The starting design is a 94-residue minibinder that rests two helices against a putative Se/S carrier protein-like domain-containing protein from Eubacteriales. All structures and outcomes described here are computed predictions, unverified by experiment.

Target sequence: MDYGVITFTSTYGAIYAQKVLRGVADVLTMPVLREISLGCGIAVRFQPEDLDAVRAALAASTLKPGEYAFYGVTGSGGALRAERLP

Starting design: HNFKNLSPEEEARLHQMLFVAFVQFATKFLAKGKDKRADASLERFFRKFDSMGFYEYVDGIKELFREHPQLKRGLFAQNRDDPELMEVLEEFFN

Predicted starting complex, target first:
């Protein structure tokens, strides 16, 4: 994947996750990709190499597993593809 | 831009643009932790965020700016290099 994306069921959850990930990974707030089109309108982007650290940090947080999901993103523009990660 | 006669499509685009920018700003602001009263107000606003339409968001942000003027200054300063977003910020908040 070219980068990872985390989606959230709520905007507050997205903001809280970014607090949790401080010092864990450099992340970016972005609009939810049209190809995913789920949850609130905000997503968090992370580098592929940080996937394990980001998973561990969110799992140790007060966010519940159903409140966020991981996607791997490849390509751009009309060739953009997003795949749900386990 | 004619902000008084927005089509549903224009409103949705402005809605997403404004809220992405505000979430980006609020995330950085909360990370600094320099103003606990403003932090609490932002958190209360975002707990209600997903139930708001566009004009409810605008009104809620106006209330935040009234209570905490530094939020307005910070949002405008952070986005000064984005002319389209600055046009929206000027229209709705000045």
């Amino acid at each position: 994947m070219d980068y990872g994306v985390i989606t959230f069921t709520s905007t507050y959850g997205a903001i809280y996750a970014q607090k949790v990930l401080r010092g864990v990974a450099d992340v970016l707030t972005m609009p939810v990709l049209r190809e995913i089109s789920l949850g609130c309108g905000i997503a968090v982007r992370f580098q592929p190499e940080d996937l394990d650290a980001v998973r561990a940090a969110l799992a140790a947080s007060t966010l519940k597993p159903g409140e966020y999901a991981f996607y791997g993103v490849t390509g751009s523009g009309g060739a953009l593809r997003a795949e749900r990660l386990p | 831009h004619n902000f008084k006669n927005l089509s549903p499509e224009e409103e949705a685009r402005l809605h997403q643009m404004l809220f992405v920018a505000f979430v980006q700003f609020a995330t950085k602001f909360l990370a600094k932790g320099k103003d606990k009263r403003a932090d609490a107000s932002l958190e209360r606003f975002f707990r209600k965020f997903d139930s708001m339409g566009f004009y409810e968001y605008v009104d809620g942000i106006k209330e935040l700016f009234r209570e905490h003027p530094q939020l307005k200054r910070g949002l405008f300063a952070q986005n000064r290099d984005d002319p389209e977003l600055m046009e929206v910020l000027e229209e709705f908040f000045n």

On the binder's first helix, V20 lies against target P31 and I42, V23 against I15 and I42, T27 against Q18, and A31 against R22, while Q24 hydrogen-bonds to the backbone of target T29. On the second, F46, R47, F49 and D50 cover target S10, T11, Y12 and I15. Each step mutates the best design so far, called the parent sequence.

## Step 1: F19->W and E43->A

Binder F19 grazes target I42, and binder E43 skims target Y12 and K19. The double variant is predicted to associate less readily than the parent sequence and is set aside. It has no reliable pose, and neither mutation can be blamed individually.

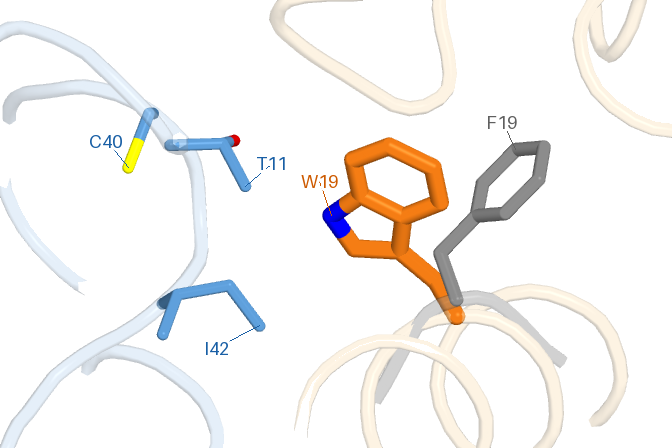
F19->W beside target T11, C40 and I42, with the old side chain gray, the new one orange and target residues blue. Only one of the repeated predictions is pictured each time, with dashes for its possible hydrogen bonds; a bond that most other predictions lack is treated as absent in the text.

## Step 2: F19->M and Q24->R

Binder F19 is replaced again, now with Q24, the partner of target T29. Together these mutations probably improve binding greatly, and both are carried forward. M19 settles against target I42, while R24 retains the backbone hydrogen bond. Binder V23 and F46 gain target T29 and Y12 respectively, and binder F49 loses target T11. Flexible methionine may fit where a rigid ring cannot, although the credit belongs to the pair.

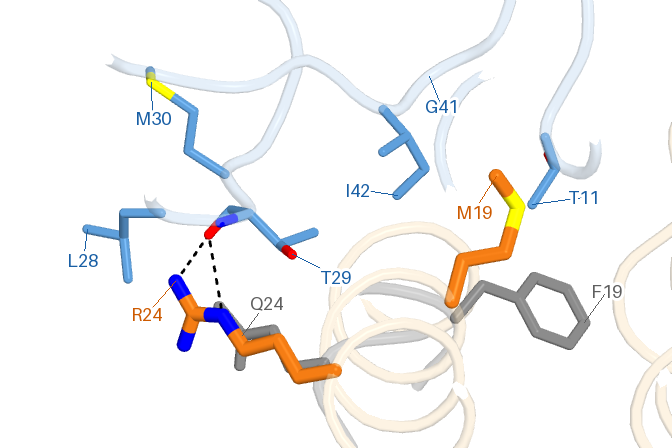
F19->M and Q24->R with target T11, T29, I42 and their neighbours.

## Step 3: R24->L and L30->G

Binder R24 bonds to the backbone of target T29, whereas binder L30 only brushes target I15. This variant is expected to bind far more loosely and is dropped. It cannot be placed with confidence. Leucine's side chain cannot hydrogen-bond and glycine tends to destabilise helices, so either could be responsible.

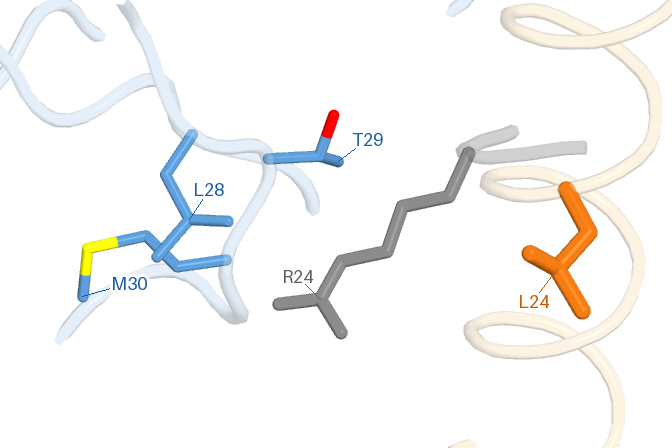
R24->L, laid onto the parent's pose, near target L28, T29 and M30.

## Step 4: Q16->I

Binder Q16 rests on target P31 and hydrogen-bonds to the backbone of target G41. In the model, the binder bearing Q16->I engages the target less tightly, so glutamine stays. Isoleucine keeps the P31 contact but forfeits the hydrogen bond, the likely cost. Elsewhere, binder F49 regains target T11 and binder F46 loses target Y12.

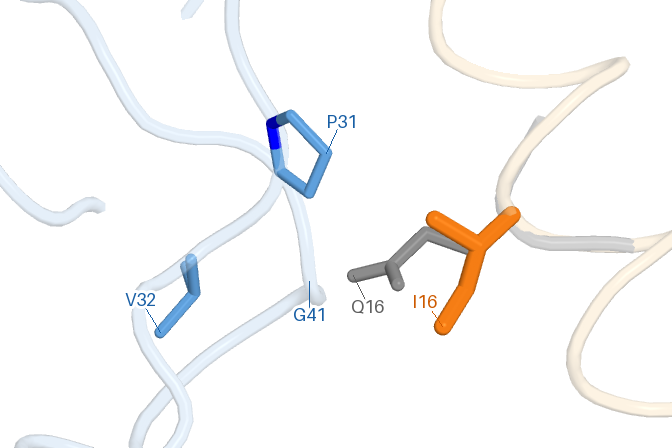
Q16->I beside target P31, V32 and G41.

## Step 5: R24->P

Binder R24, bonded to target T29, now changes alone. If the binder takes on proline here, its engagement will likely be severely impaired, so the parent sequence stands. No dependable pose emerges. Proline cannot donate the hydrogen bond and probably distorts the helix as well.

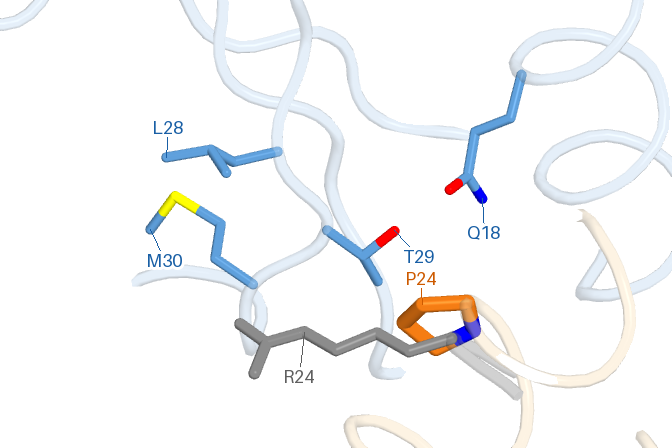
R24->P with target Q18, L28, T29 and M30.

## Step 6: V23->M

Binder V23 sits among target I15, T29 and I42. In the presence of V23->M, predicted binding is enhanced, and the mutation is kept. Methionine holds these contacts and also reaches target T11 and A14, suggesting that it fills space valine leaves empty. Binder V20, R24 and L30 gain contacts with target T29, L28 and I15 respectively, though the second helix gives up some packing.

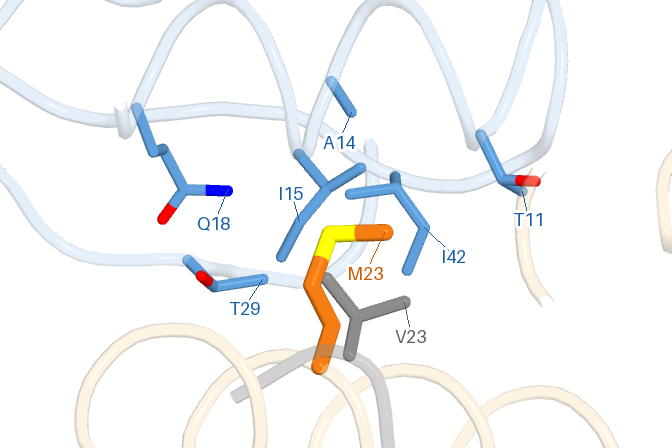
V23->M among target T11, A14, I15, Q18, T29 and I42.

## Step 7: M19->A and R47->K

Binder M19 contacts target I42, and binder R47 both touches and hydrogen-bonds to target Y12. The variant is computed to associate less readily and is discarded. Alanine scarcely reaches I42, while lysine stays against Y12 without the hydrogen bond. Either loss could explain the result.

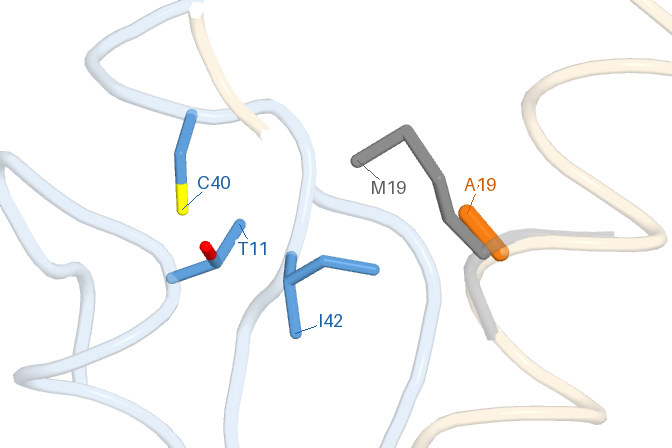
M19->A beside target T11, C40 and I42.

## Step 8: R24->I

Binder R24 now lies along target L28 as well as bonding to T29. R24->I probably impairs binding severely, and arginine is retained. The variant's placement is uncertain, but isoleucine, like leucine and proline, lacks a side-chain donor for the target strand's backbone, a plausible common cause.

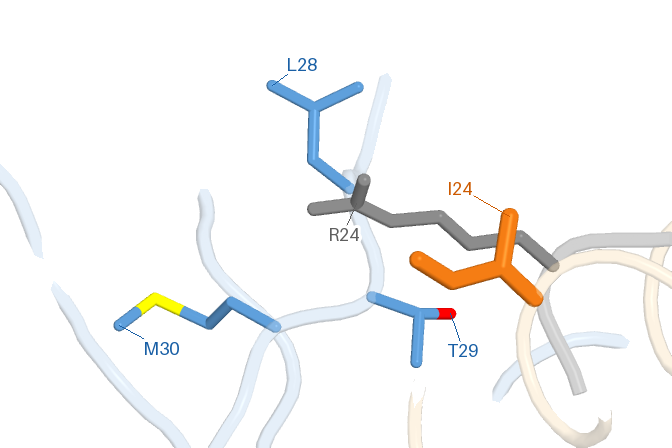
R24->I near target L28, T29 and M30.

## Step 9: A26->L

Binder A26 makes only glancing contact with target I15. With leucine here, the binder is predicted to hold the target far more loosely, so alanine remains. There is no trustworthy pose to interpret, but the position may lack room for a larger side chain.

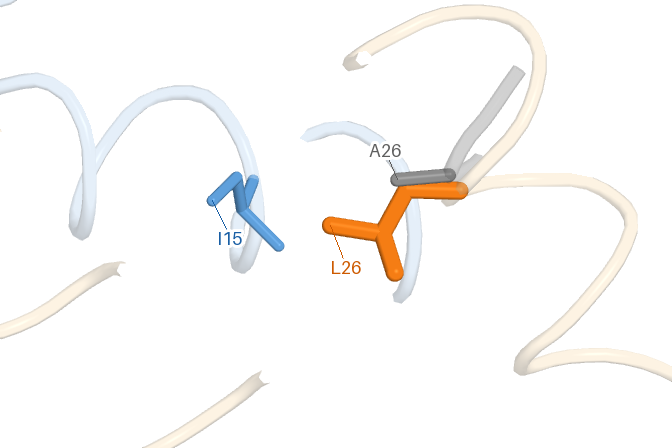
A26->L beside target I15.

## Step 10: M19->I

Binder M19 leans on target I42. The binder bearing M19->I is expected to engage much less tightly than the parent sequence and is not pursued. Isoleucine still meets I42, so the contacts do not explain the drop. Branching near the backbone may suit this site poorly.

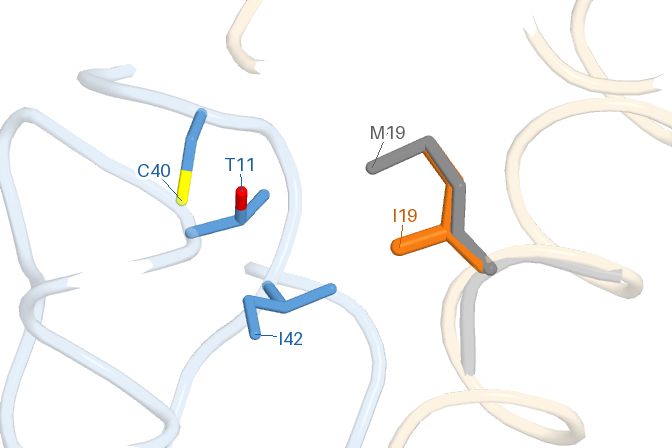
M19->I with target T11, C40 and I42.

## Step 11: T27->V

In the parent sequence, T27 only skims target I15, Q18, R22 and T29. If the binder takes on T27->V, its engagement will likely be enhanced, and the mutation is carried forward. Valine sits against target I15 and Q18, although a backbone hydrogen bond between binder F46 and target T11 disappears. Exchanging a hydroxyl for a methyl preserves shape and probably suits the nonpolar I15 better.

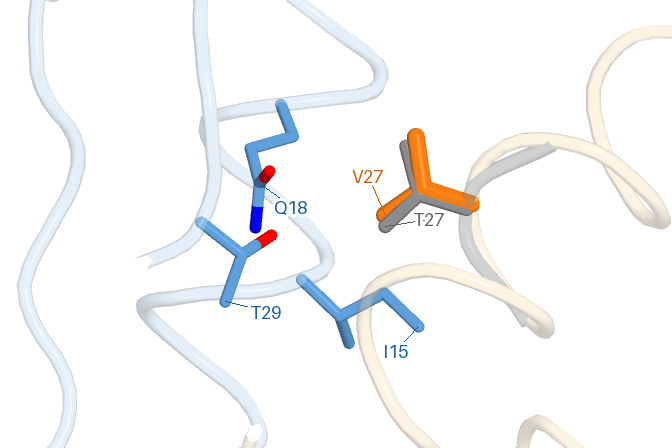
V27 replacing T27 beside target I15, Q18 and T29.

## Step 12: M19->L and R24->T

Binder M19 meets target I42, and binder R24 meets target L28 and T29. With both mutations present, modelled binding is greatly diminished, and neither is kept. Leucine maintains the I42 contact, but threonine hardly reaches T29 and loses the hydrogen bond. Binder V20 and V27 also lose target T29 and I15. The short threonine is the likelier cause, though leucine may contribute.

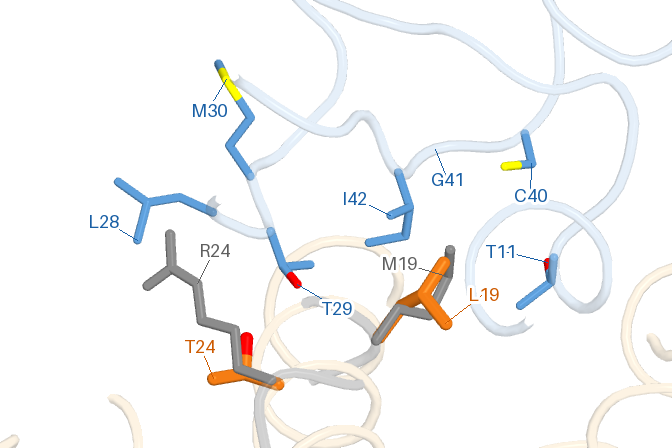
M19->L and R24->T with target L28, T29, I42 and their neighbours.

## Step 13: F49->M

Binder F49 lightly touches target T11. The methionine variant is predicted to associate about as readily as the parent sequence, which stays unchanged. M49 packs against T11 and binder F46 recovers its backbone hydrogen bond, but binder V20 loses target I42. These changes may offset one another.

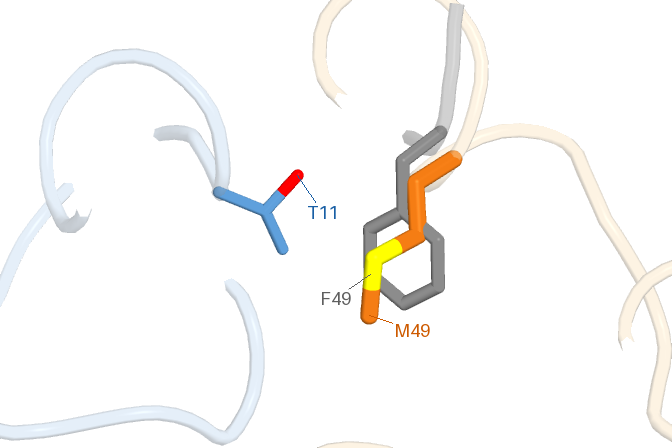
F49->M beside target T11.

## Step 14: F46->K

Binder F46 lies against target Y12 and I15. F46->K probably weakens binding sharply and is rejected. The variant finds no convincing pose, perhaps because a charged, flexible chain is a poor substitute for an aromatic ring on this hydrophobic patch.

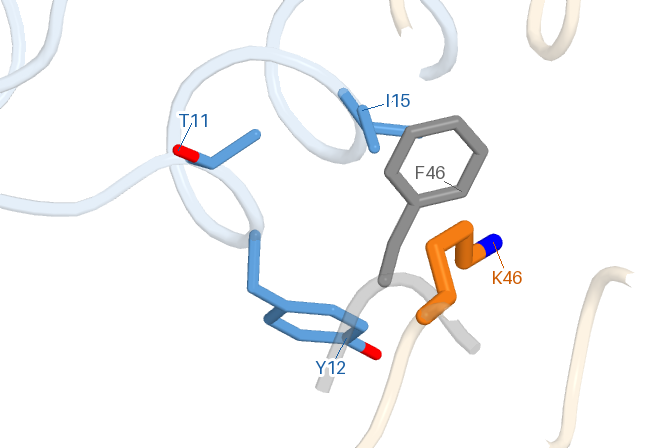
F46->K with target T11, Y12 and I15.

## Step 15: F49->S

Binder F49, still marginally in contact with target T11, now becomes small and polar. This binder is expected to bind more tightly and becomes the parent sequence. Serine also just grazes T11, so the contacts leave the gain unexplained.

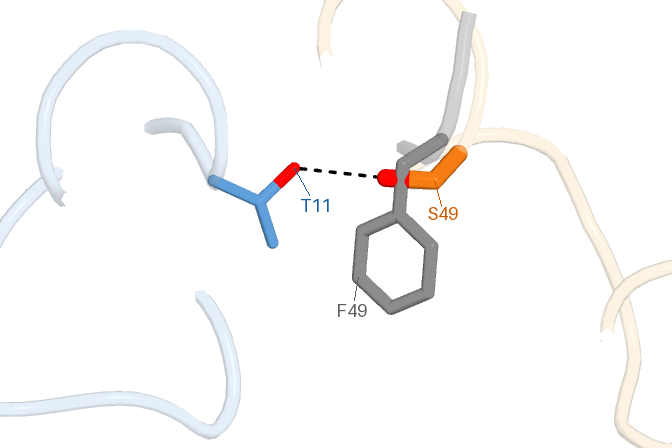
F49->S beside target T11.

## Step 16: L30->E

Binder L30 rests on target I15. In the presence of L30->E, computed binding appears essentially unaffected, and leucine stays. Glutamate only brushes target I15 and R22, while binder V27 gains a backbone hydrogen bond with R22. The leucine contact may be dispensable, or the new bond may compensate.

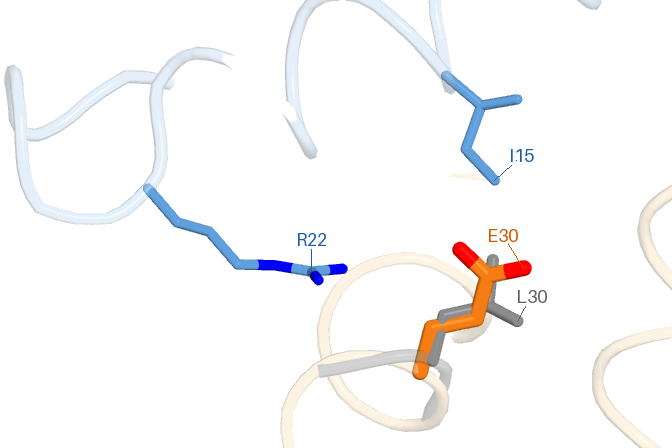
L30->E near target I15 and R22.

## The resulting interface

The best design is that of step 15, which carries F19->M, V23->M, Q24->R, T27->V and F49->S and is predicted to bind far better than the start.

Final design: HNFKNLSPEEEARLHQMLMVAFMRFAVKFLAKGKDKRADASLERFFRKSDSMGFYEYVDGIKELFREHPQLKRGLFAQNRDDPELMEVLEEFFN

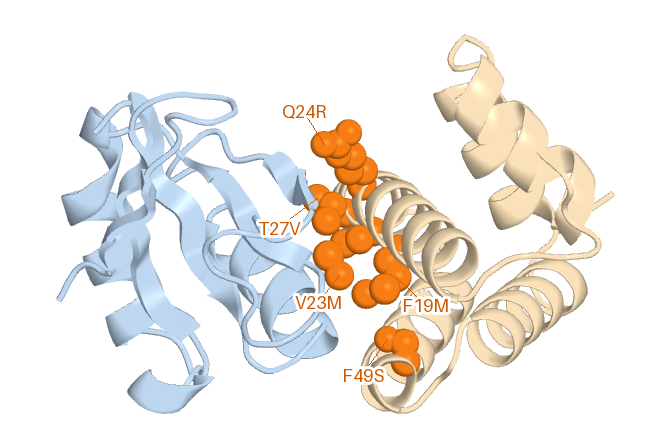
The final complex, with the target pale blue, the binder pale orange and side chains that differ from the start as orange spheres.

The predictions favor a nonpolar face on the binder's first helix: methionine at 19 against target I42, V20 over P31, a long methionine at 23 spanning the target's helix and strands, and valine at 27 against I15 and Q18. Beside this face, they favor side chains able to hydrogen-bond to the target backbone, with binder Q16 reaching G41 and binder R24 reaching T29. On the second helix, aromatic F46 covers target Y12 and I15, supported by hydrogen bonds from binder R47 to Y12 and binder D50 to T11, although R47 is never varied alone and D50 never at all.

At the edges, binder position 49 does best with serine among the residues tried, and position 30 tolerates glutamate. The predictions argue against isoleucine at 16 or 19, a bulky leucine at 26, lysine at 46, and any side chain at 24 that gives up the bond to the target strand.